Fitting a nanobody to an archaeal hydrolase

A protein surface that mixes charged and nonpolar side chains poses a double problem. A binder has to cover the nonpolar groups while leaving each nearby charge either in water or beside a suitable partner, because burying an unpaired charge is costly. The site considered here, on an archaeal L-2-amino-thiazoline-4-carboxylic acid hydrolase, is such a surface: its strands and loops carry acidic and basic residues among aliphatic and aromatic ones.

The target sequence is: MVESMFDGVRRSYDLLILYVMKVIEQLGTDKALELLEDASKRQGVITAREMKRKLPDGLSTLDTGAEVYRRFMMDAGAEIKIHKRDETSVTFIIERCPFFESFLDVGVDCGMFLNGLCSNLTLPSIQATLNEFDSDLRVETVLTRESAEEFCLERVYMDI

The starting nanobody (VHH) sequence is: QVQLVESGGGLVRPGGSLRLSCAASGSISDDIVYGWYRQAPGKQRELVARILEDGTTSYADSVKGRFTISRDNAKNAVYLQMNSLKPEDTAVYYCNALDTTFTPRDYWGQGTQVTVSS

Structure prediction before any mutation:
């Protein structure tokens, strides 16, 4: 179940990354990323509509943000755990990630051009989803893995 | 601001052992994450091992079972015990510190040479 979901997401993002690379080739990086960001914002609204029907009642604003992040990643088959929590933030450790493995599949060097996988492909969607719950919620990458066998740290926090 | 100074590099025969040390000084937060990286001639710098503030570790597959990262928070030090060394372990080894308290900030040492050769 989780492995099948993981592979399905990974293969879907293989196509997305290849498509984005074609758009970069035709329109340049800045325009391609602008279009991707716009699409991701629309996806975030769609995802938030679904999650609003499913989230438990009575969560604090921070816990709502953490649950949105958790569901987004778990639904993709990623392996995540809470690493650290304080009054204004929750930091997740991401062990296995289908989005990172998609870059490996297509052989894309996401160094200088993309500044990391999640900041251009997944974080805009997660941020857009968070915005539908509370405008003070933010998501950011704390530590980006350098290989599939390592982990990432990502943080949901309140901008106050 | 964090400064990192590596030591313990040197020349060793295949199958031998070395212990690298890294001393951190300056404004060391409780949320600091340490890592060891290495760079062989003509290759990109790669992560070898990482240790989080709570002791959680990760290792590159090429060193699992042979290398052990550890930290001593009282001394602000991080160590890399390297056993069963191979010629492909030859590289400059760099200590890295990531301060995760706020906006993440990286700090790097100057590197120490490890040479595994007959």
């Amino acid at each position: 179940m989780v492995e099948s979901m993981f592979d399905g997401v990974r293969r879907s993002y293989d196509l997305l990354i290849l498509y984005v690379m074609k758009v970069i080739e035709q329109l340049g990086t800045d325009k391609a990323l602008e279009l991707l960001e716009d699409a991701s914002k629309r996806q975030g609204v769609i995802t938030a509509r679904e999650m609003k029907r499913k989230l438990p009642d009575g969560l604090s604003t921070l816990d709502t943000g953490a649950e949105v992040y958790r569901r987004f990643m778990m639904d993709a088959g990623a392996e995540i755990k809470i690493h650290k929590r304080d009054e204004t933030s929750v930091t997740f450790i991401i062990e296995r990630c289908p989005f990172f493995e998609s870059f490996l599949d297509v052989g894309v060097d996401c160094g200088m051009f993309l500044n990391g996988l999640c900041s251009n492909l997944t974080l805009p969607s997660i941020q857009a989803t968070l915005n539908e719950f509370d405008s003070d919620l933010r998501v950011e990458t704390v530590l980006t893995r350098e290989s599939a066998e390592e982990f990432c740290l990502e943080r949901v926090y309140m901008d106050i | 601001q964090v400064q990192l100074v590596e030591s313990g590099g040197g020349l060793v025969r295949p199958g031998g052992s070395l212990r690298l040390s890294c001393a951190a000084s300056g404004s060391i937060s409780d949320d600091i994450v340490y890592g060891w990286y290495r760079q062989a001639p003509g290759k990109q710098r790669e992560l070898v091992a990482r240790i989080l503030e709570d002791g959680t570790t990760s290792y590159a597959d090429s060193v699992k079972g042979r290398f052990t990262i550890s930290r001593d928070n009282a001394k602000n030090a991080v160590y890399l015990q390297m056993n069963s060394l191979k010629p492909e372990d030859t590289a400059v080894y760099y200590c890295n510190a990531l301060d995760t308290t706020f906006t993440p900030r990286d700090y790097w040492g100057q590197g120490t040479q490890v040479t595994v050769s007959s």

All structures and binding effects described here are computed, not measured. Residues are numbered sequentially along each chain, so the nanobody's numbers do not follow a standard antibody scheme. Each trial makes one or more replacements in the reference, meaning the best design so far, and is compared with it. The first reference is the starting nanobody, which has no reliable modelled placement on the target.

1. P104A, in the binder's CDR3 loop, leaves predicted binding essentially unchanged. Alanine frees the backbone from the constraint of the proline ring while keeping a small nonpolar side chain. Neither design is placed reliably enough for its contacts to be interpreted, and the reference keeps P104.

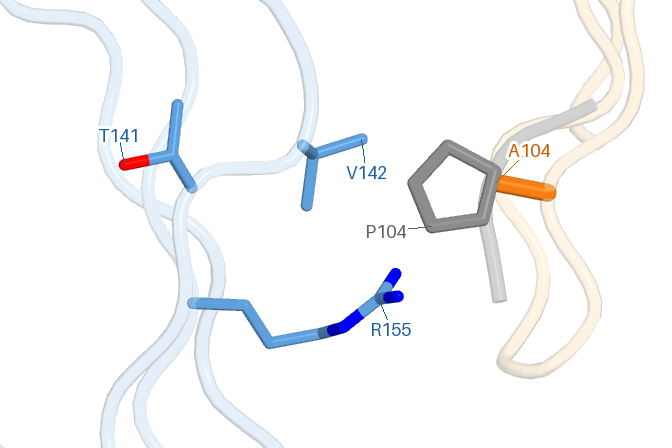
P104A is shown with target T141, V142 and R155, with the old side chain in gray, the new one in orange and the target's residues in blue. The close-ups each come from a single predicted structure, whose polar contacts are dashed; the text goes by what most predictions agree on, which may be fewer bonds.

2. L52Q, in CDR2, is predicted to impair binding. A branched hydrocarbon gives way to a polar amide, which is more costly to take out of water. Nonpolar character may therefore be useful here, although with both placements uncertain, no contact can be cited in support. L52 stays.

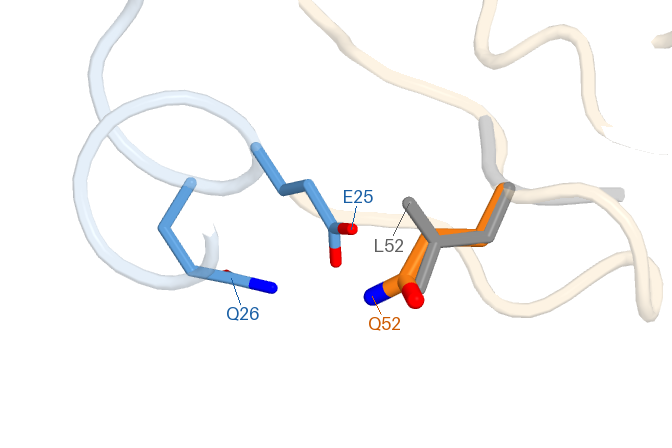
L52Q is shown with target E25 and Q26, with the old binder laid onto the new pose.

3. With D31L, in CDR1, the modelled interaction gets weaker. Leucine branches much as aspartate does, but has no charge and cannot form side-chain hydrogen bonds. The result hints that the carboxylate is useful, though neither model is dependable enough to identify a partner. D31 is retained.

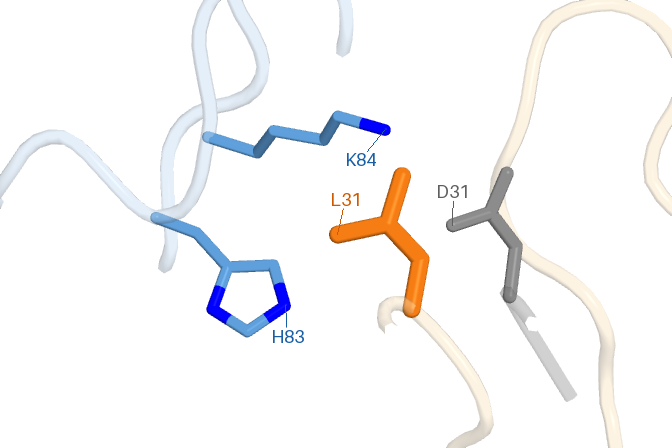
D31L is shown with target H83 and K84.

4. L98R, in CDR3, makes little difference to predicted binding. Exchanging a nonpolar side chain for a long, positive one is a substantial chemical change, yet the nanobody still lacks a well-defined position on the target, so contacts cannot explain the indifference. The reference keeps L98.

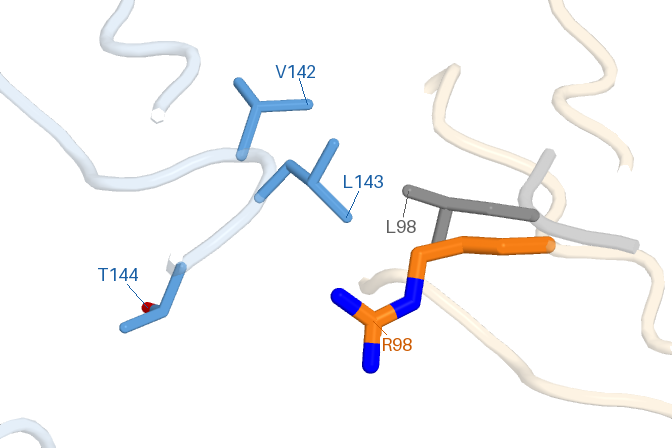
L98R is shown with target V142, L143 and T144.

5. D31R in CDR1 and S58K in CDR2 together give a design predicted to bind more weakly. One replacement reverses a charge, and the other puts a long, positive side chain in place of a small hydroxyl-bearing one. The placement remains uncertain, and the loss cannot be assigned to either alone. Neither is carried forward.

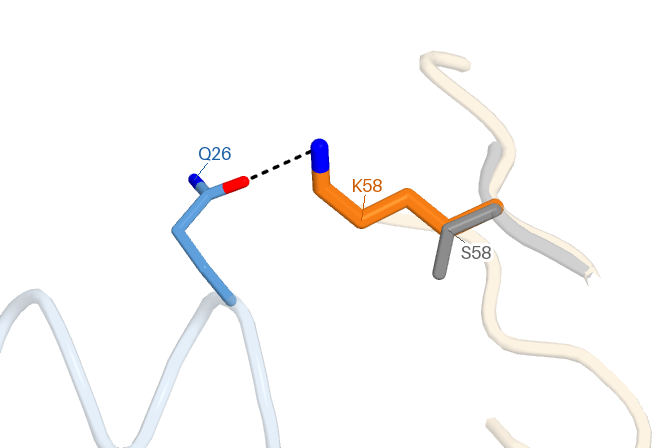
S58K is shown with target Q26, with the old binder laid onto the new pose.

6. T56R, in CDR2, is predicted to improve binding. The nanobody now takes up a credible position, in which R56 forms a salt bridge with target E95 and lies against target I93 and F151. Arginine plausibly suits this mixed patch because it can cover nonpolar surface while its charged tip reaches a carboxylate, whereas threonine is short and neutral. This design becomes the reference.

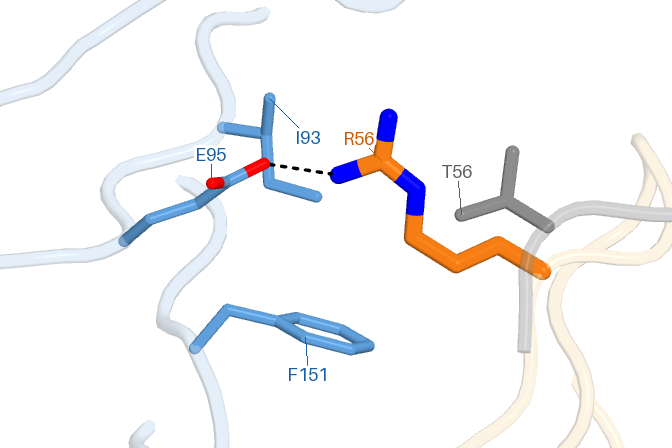
T56R is shown with target I93, E95 and F151.

7. S58A, in CDR2, reduces predicted binding. In the reference, S58 makes a hydrogen bond to target E150 and rests against both E150 and F151, in a target loop. Alanine preserves that packing but lacks the hydroxyl, so the missing hydrogen bond is the likely cost. S58 stays.

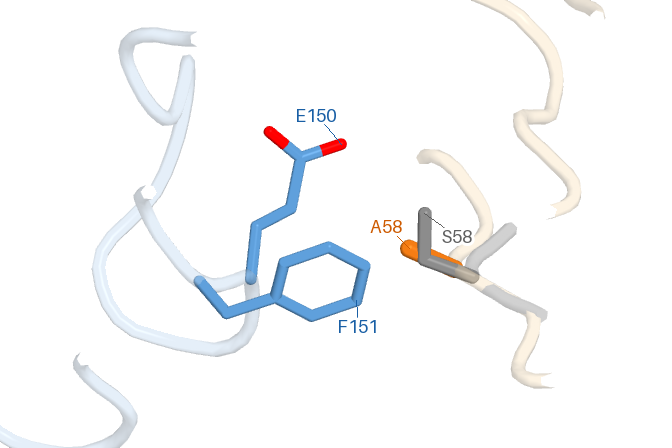
S58A is shown with target E150 and F151.

8. With D54N, in CDR2, the nanobody is predicted to bind more tightly. Aspartate and asparagine both only graze target H83, and elsewhere a hydrogen bond from binder Y37 to target E146 disappears, so the contacts do not explain the gain. Shedding a negative charge may help at a site rich in glutamate, but that is conjecture. The new reference carries D54N and T56R.

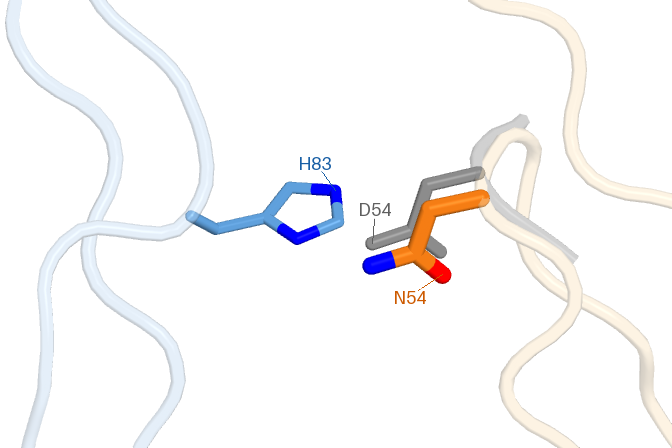
D54N is shown with target H83.

9. R50Y, in CDR2, is predicted to impair binding severely. R50 forms a salt bridge with target E150 while leaning on target L143, another case of arginine serving a charged and a nonpolar neighbour at once. Tyrosine offers a rigid ring and no positive charge, and the variant can no longer be placed reliably. Loss of the ion pair, a poor fit of the ring, or both could be responsible. R50 is kept.

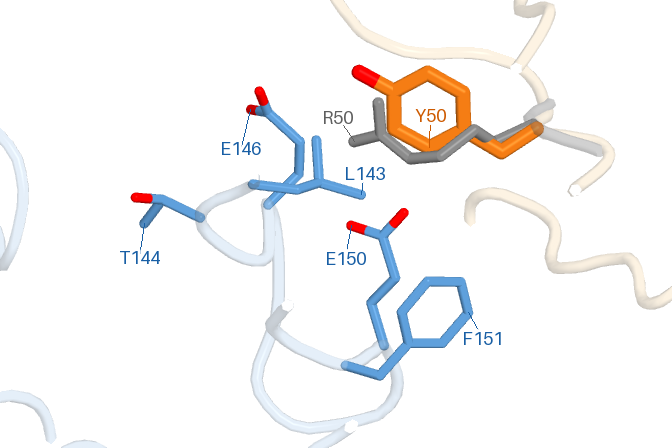
R50Y is shown with target L143, T144, E146, E150 and F151, with the variant laid onto the earlier design's pose.

10. S58A, now made in the reference that carries N54, again weakens the modelled interaction. Alanine still sits against target E150 and F151, but the hydrogen bond to E150 is gone. Binder Y37 regains its hydrogen bond to target E146, evidently without making up the difference. The same result in two backgrounds strengthens the case for the serine hydroxyl, and S58 remains.

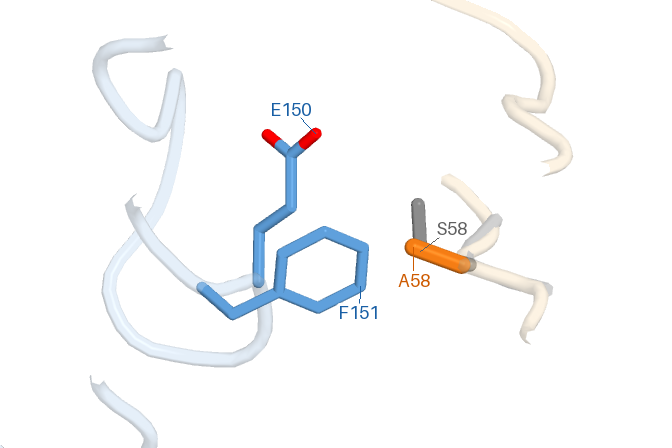
S58A is shown with target E150 and F151.

11. D31Y, in CDR1, gives a design predicted to bind far more weakly. D31 both touches target K84 and forms a salt bridge with it, whereas tyrosine keeps only the packing. Contact with this lysine appears to be a poor substitute for pairing with its charge, which also fits the result for leucine in trial 3. The reference keeps D31.

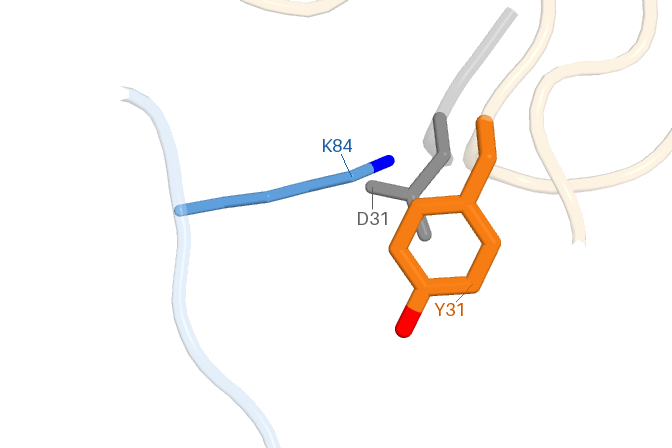
D31Y is shown with target K84.

12. When L52P and R56T are combined in CDR2, predicted binding is greatly reduced. In the reference, L52 nestles against target H83 and F151, while R56 pairs with target E95 and also covers F151. The variant has no trustworthy placement. Proline shortens the nonpolar reach and may distort the backbone, and threonine cannot form the salt bridge, but this trial alone cannot divide the loss between them. Both are discarded.

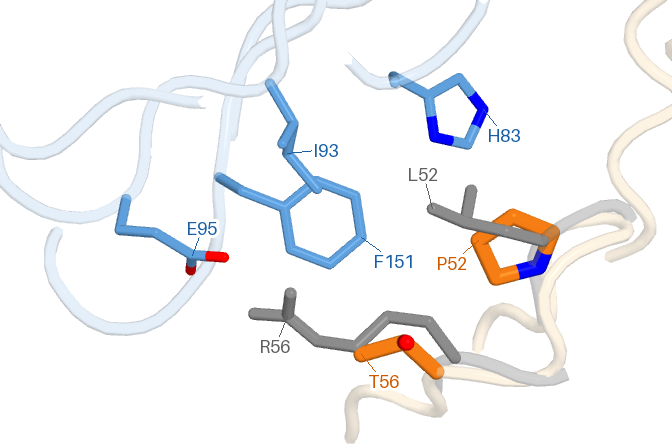
L52P and R56T are shown with target H83, I93, E95 and F151, with the variant laid onto the earlier design's pose.

13. L52S in CDR2, together with P104W in CDR3, makes the modelled interaction much weaker. The reference uses L52 to cover target H83 and F151, and P104 to cover target V142, while the variant's position is again uncertain. Serine may be too small and polar for the first role, and tryptophan may be too bulky for the second. Their effects are not separated, and neither replacement is kept.

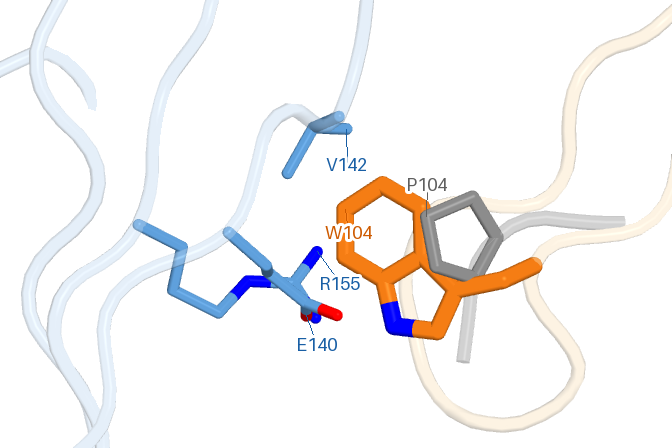
P104W is shown with target E140, V142 and R155, with the variant laid onto the earlier design's pose.

14. R56L, in CDR2, is predicted to impair binding. R56 has a possible drawback, since it lies near the positive charge of target K81, and leucine removes that repulsion. However, leucine also gives up the salt bridge with target E95 and makes only glancing contact with target I93 and F151. Arginine's ion pair and fuller packing seem to outweigh its unfavorable neighbour, so R56 stays.

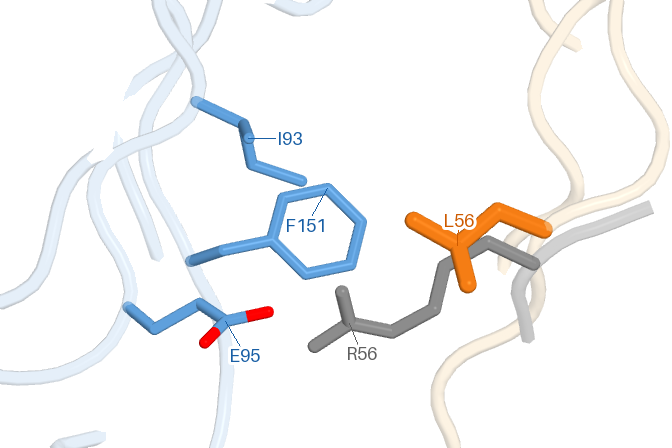
R56L is shown with target I93, E95 and F151.

15. With R56T alone, which restores the starting CDR2 residue, predicted binding is reduced. Threonine still contacts target F151, and binder Y37 recovers its hydrogen bond to target E146, but the salt bridge with target E95 is lost. Together with R56L, this points to charge as the valuable feature at this position. The loss is smaller than in trial 12, suggesting that L52P did additional harm there. The reference is unchanged.

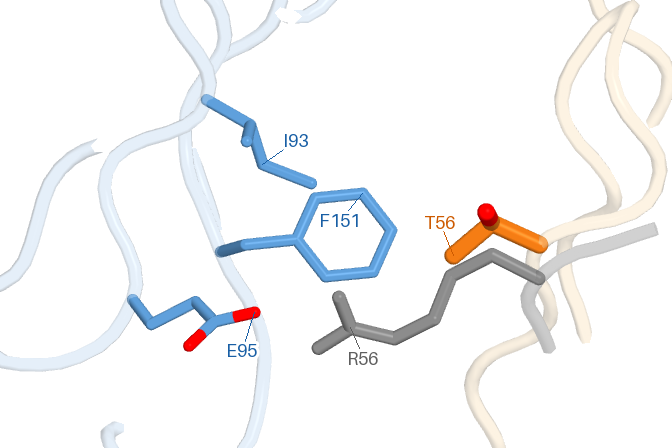
R56T is shown with target I93, E95 and F151.

16. T103P and D106Q, both in CDR3, make the modelled interaction stronger. T103 only brushes target R155, and P103 makes no lasting contact with the target, nor does either residue at binder position 106. The new contacts appear elsewhere: binder E53 gains a salt bridge with target K84, binder L98 settles against target V142, and the backbone hydrogen bond to target R155 shifts from binder F102 to T101. Proline restricts the backbone and glutamine removes a negative charge, so the pair may act indirectly, by changing how the loop sits. Neither can be credited alone, and both enter the reference.

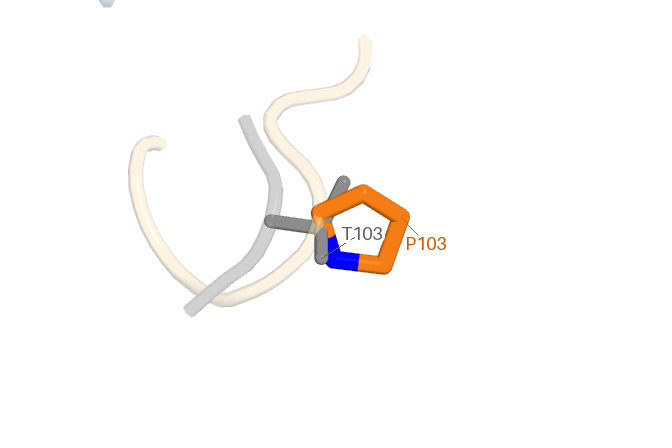
T103P is shown, with no target residue close enough to be drawn.

17. D31N in CDR1 and S58A in CDR2 yield a design predicted to bind much more weakly. N31 still touches target K84, but a hydrogen bond takes the place of the salt bridge. A58 keeps contact with target F151 and loses both the hydrogen bond and the packing with target E150. The backbone hydrogen bond from binder T101 to target R155 also disappears. New packing by binder Y37, L47 and R50, against target E146, E150 and F151 respectively, does not compensate. S58A alone costs less in earlier references, so D31N probably adds to the loss, although it is not tested alone. Neither is adopted.

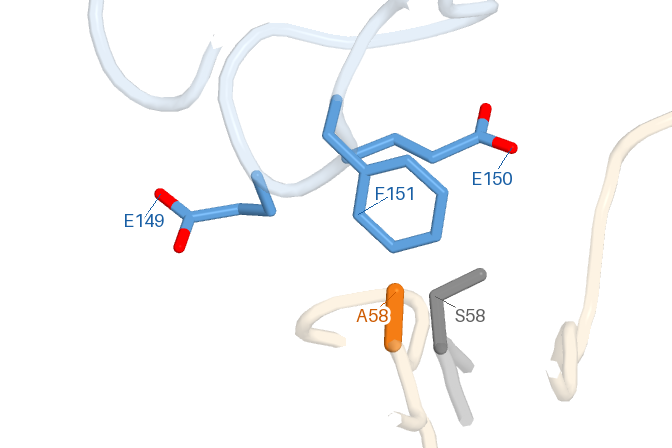
S58A is shown with target E149, E150 and F151.

The best design overall is the reference from trial 16, which carries D54N, T56R, T103P and D106Q. It is predicted to bind far more tightly than the starting nanobody, and its interface is modelled with moderate confidence.

Its sequence is: QVQLVESGGGLVRPGGSLRLSCAASGSISDDIVYGWYRQAPGKQRELVARILENGRTSYADSVKGRFTISRDNAKNAVYLQMNSLKPEDTAVYYCNALDTTFPPRQYWGQGTQVTVSS

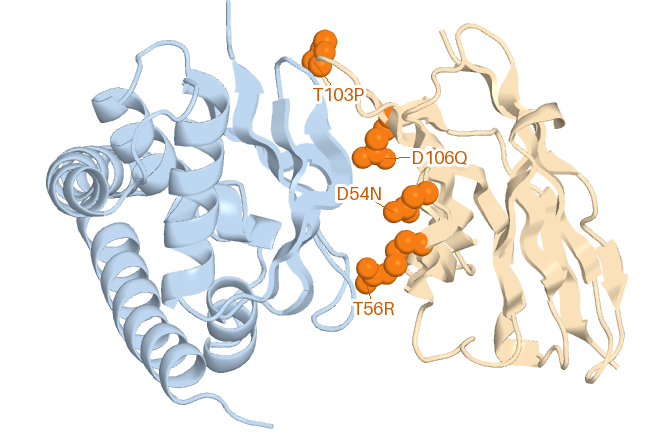
The whole final complex is shown with the target in pale blue, the binder in pale orange and the side chains that differ from the start as orange spheres.

Against this target, the predictions favor a binder that pairs with the site's charges while covering the nonpolar residues between them. CDR2 carries much of the interface. The preferred residue at binder positions 50 and 56 is arginine, with R50 meeting target E150 and L143, and R56 meeting target E95 and F151. Binder position 58 favors a small hydrogen-bond donor, serine, directed at target E150, and position 52 favors a nonpolar side chain, leucine, against target H83 and F151. In CDR1, the favored residue at position 31 is an aspartate facing target K84, a lysine that binder E53 also engages.

In the final model, CDR3 covers the neighbouring strands. Binder L98, T100 and P104 gather at target V142, binder F102 lies against target R155 and Y157, and binder T100 and T101 make backbone hydrogen bonds to that arginine. The framework adds L47 against target E146 and K64 paired with target E149, although binder D61 brings a like charge close to the same glutamate. These contacts are less well tested than those at positions 31, 50, 52, 56 and 58. Positions with little or no direct contact also matter: the predictions prefer neutral asparagine at binder position 54, and proline at 103 together with glutamine at 106.

The predictions argue against removing the charge from binder D31, R50 or R56, deleting the hydroxyl of S58, or making L52 polar, and probably against proline at 52 as well. Where the binder has a salt bridge or hydrogen bond to target K84, E95 or E150, none of the replacements tried that offer only packing is predicted to do as well.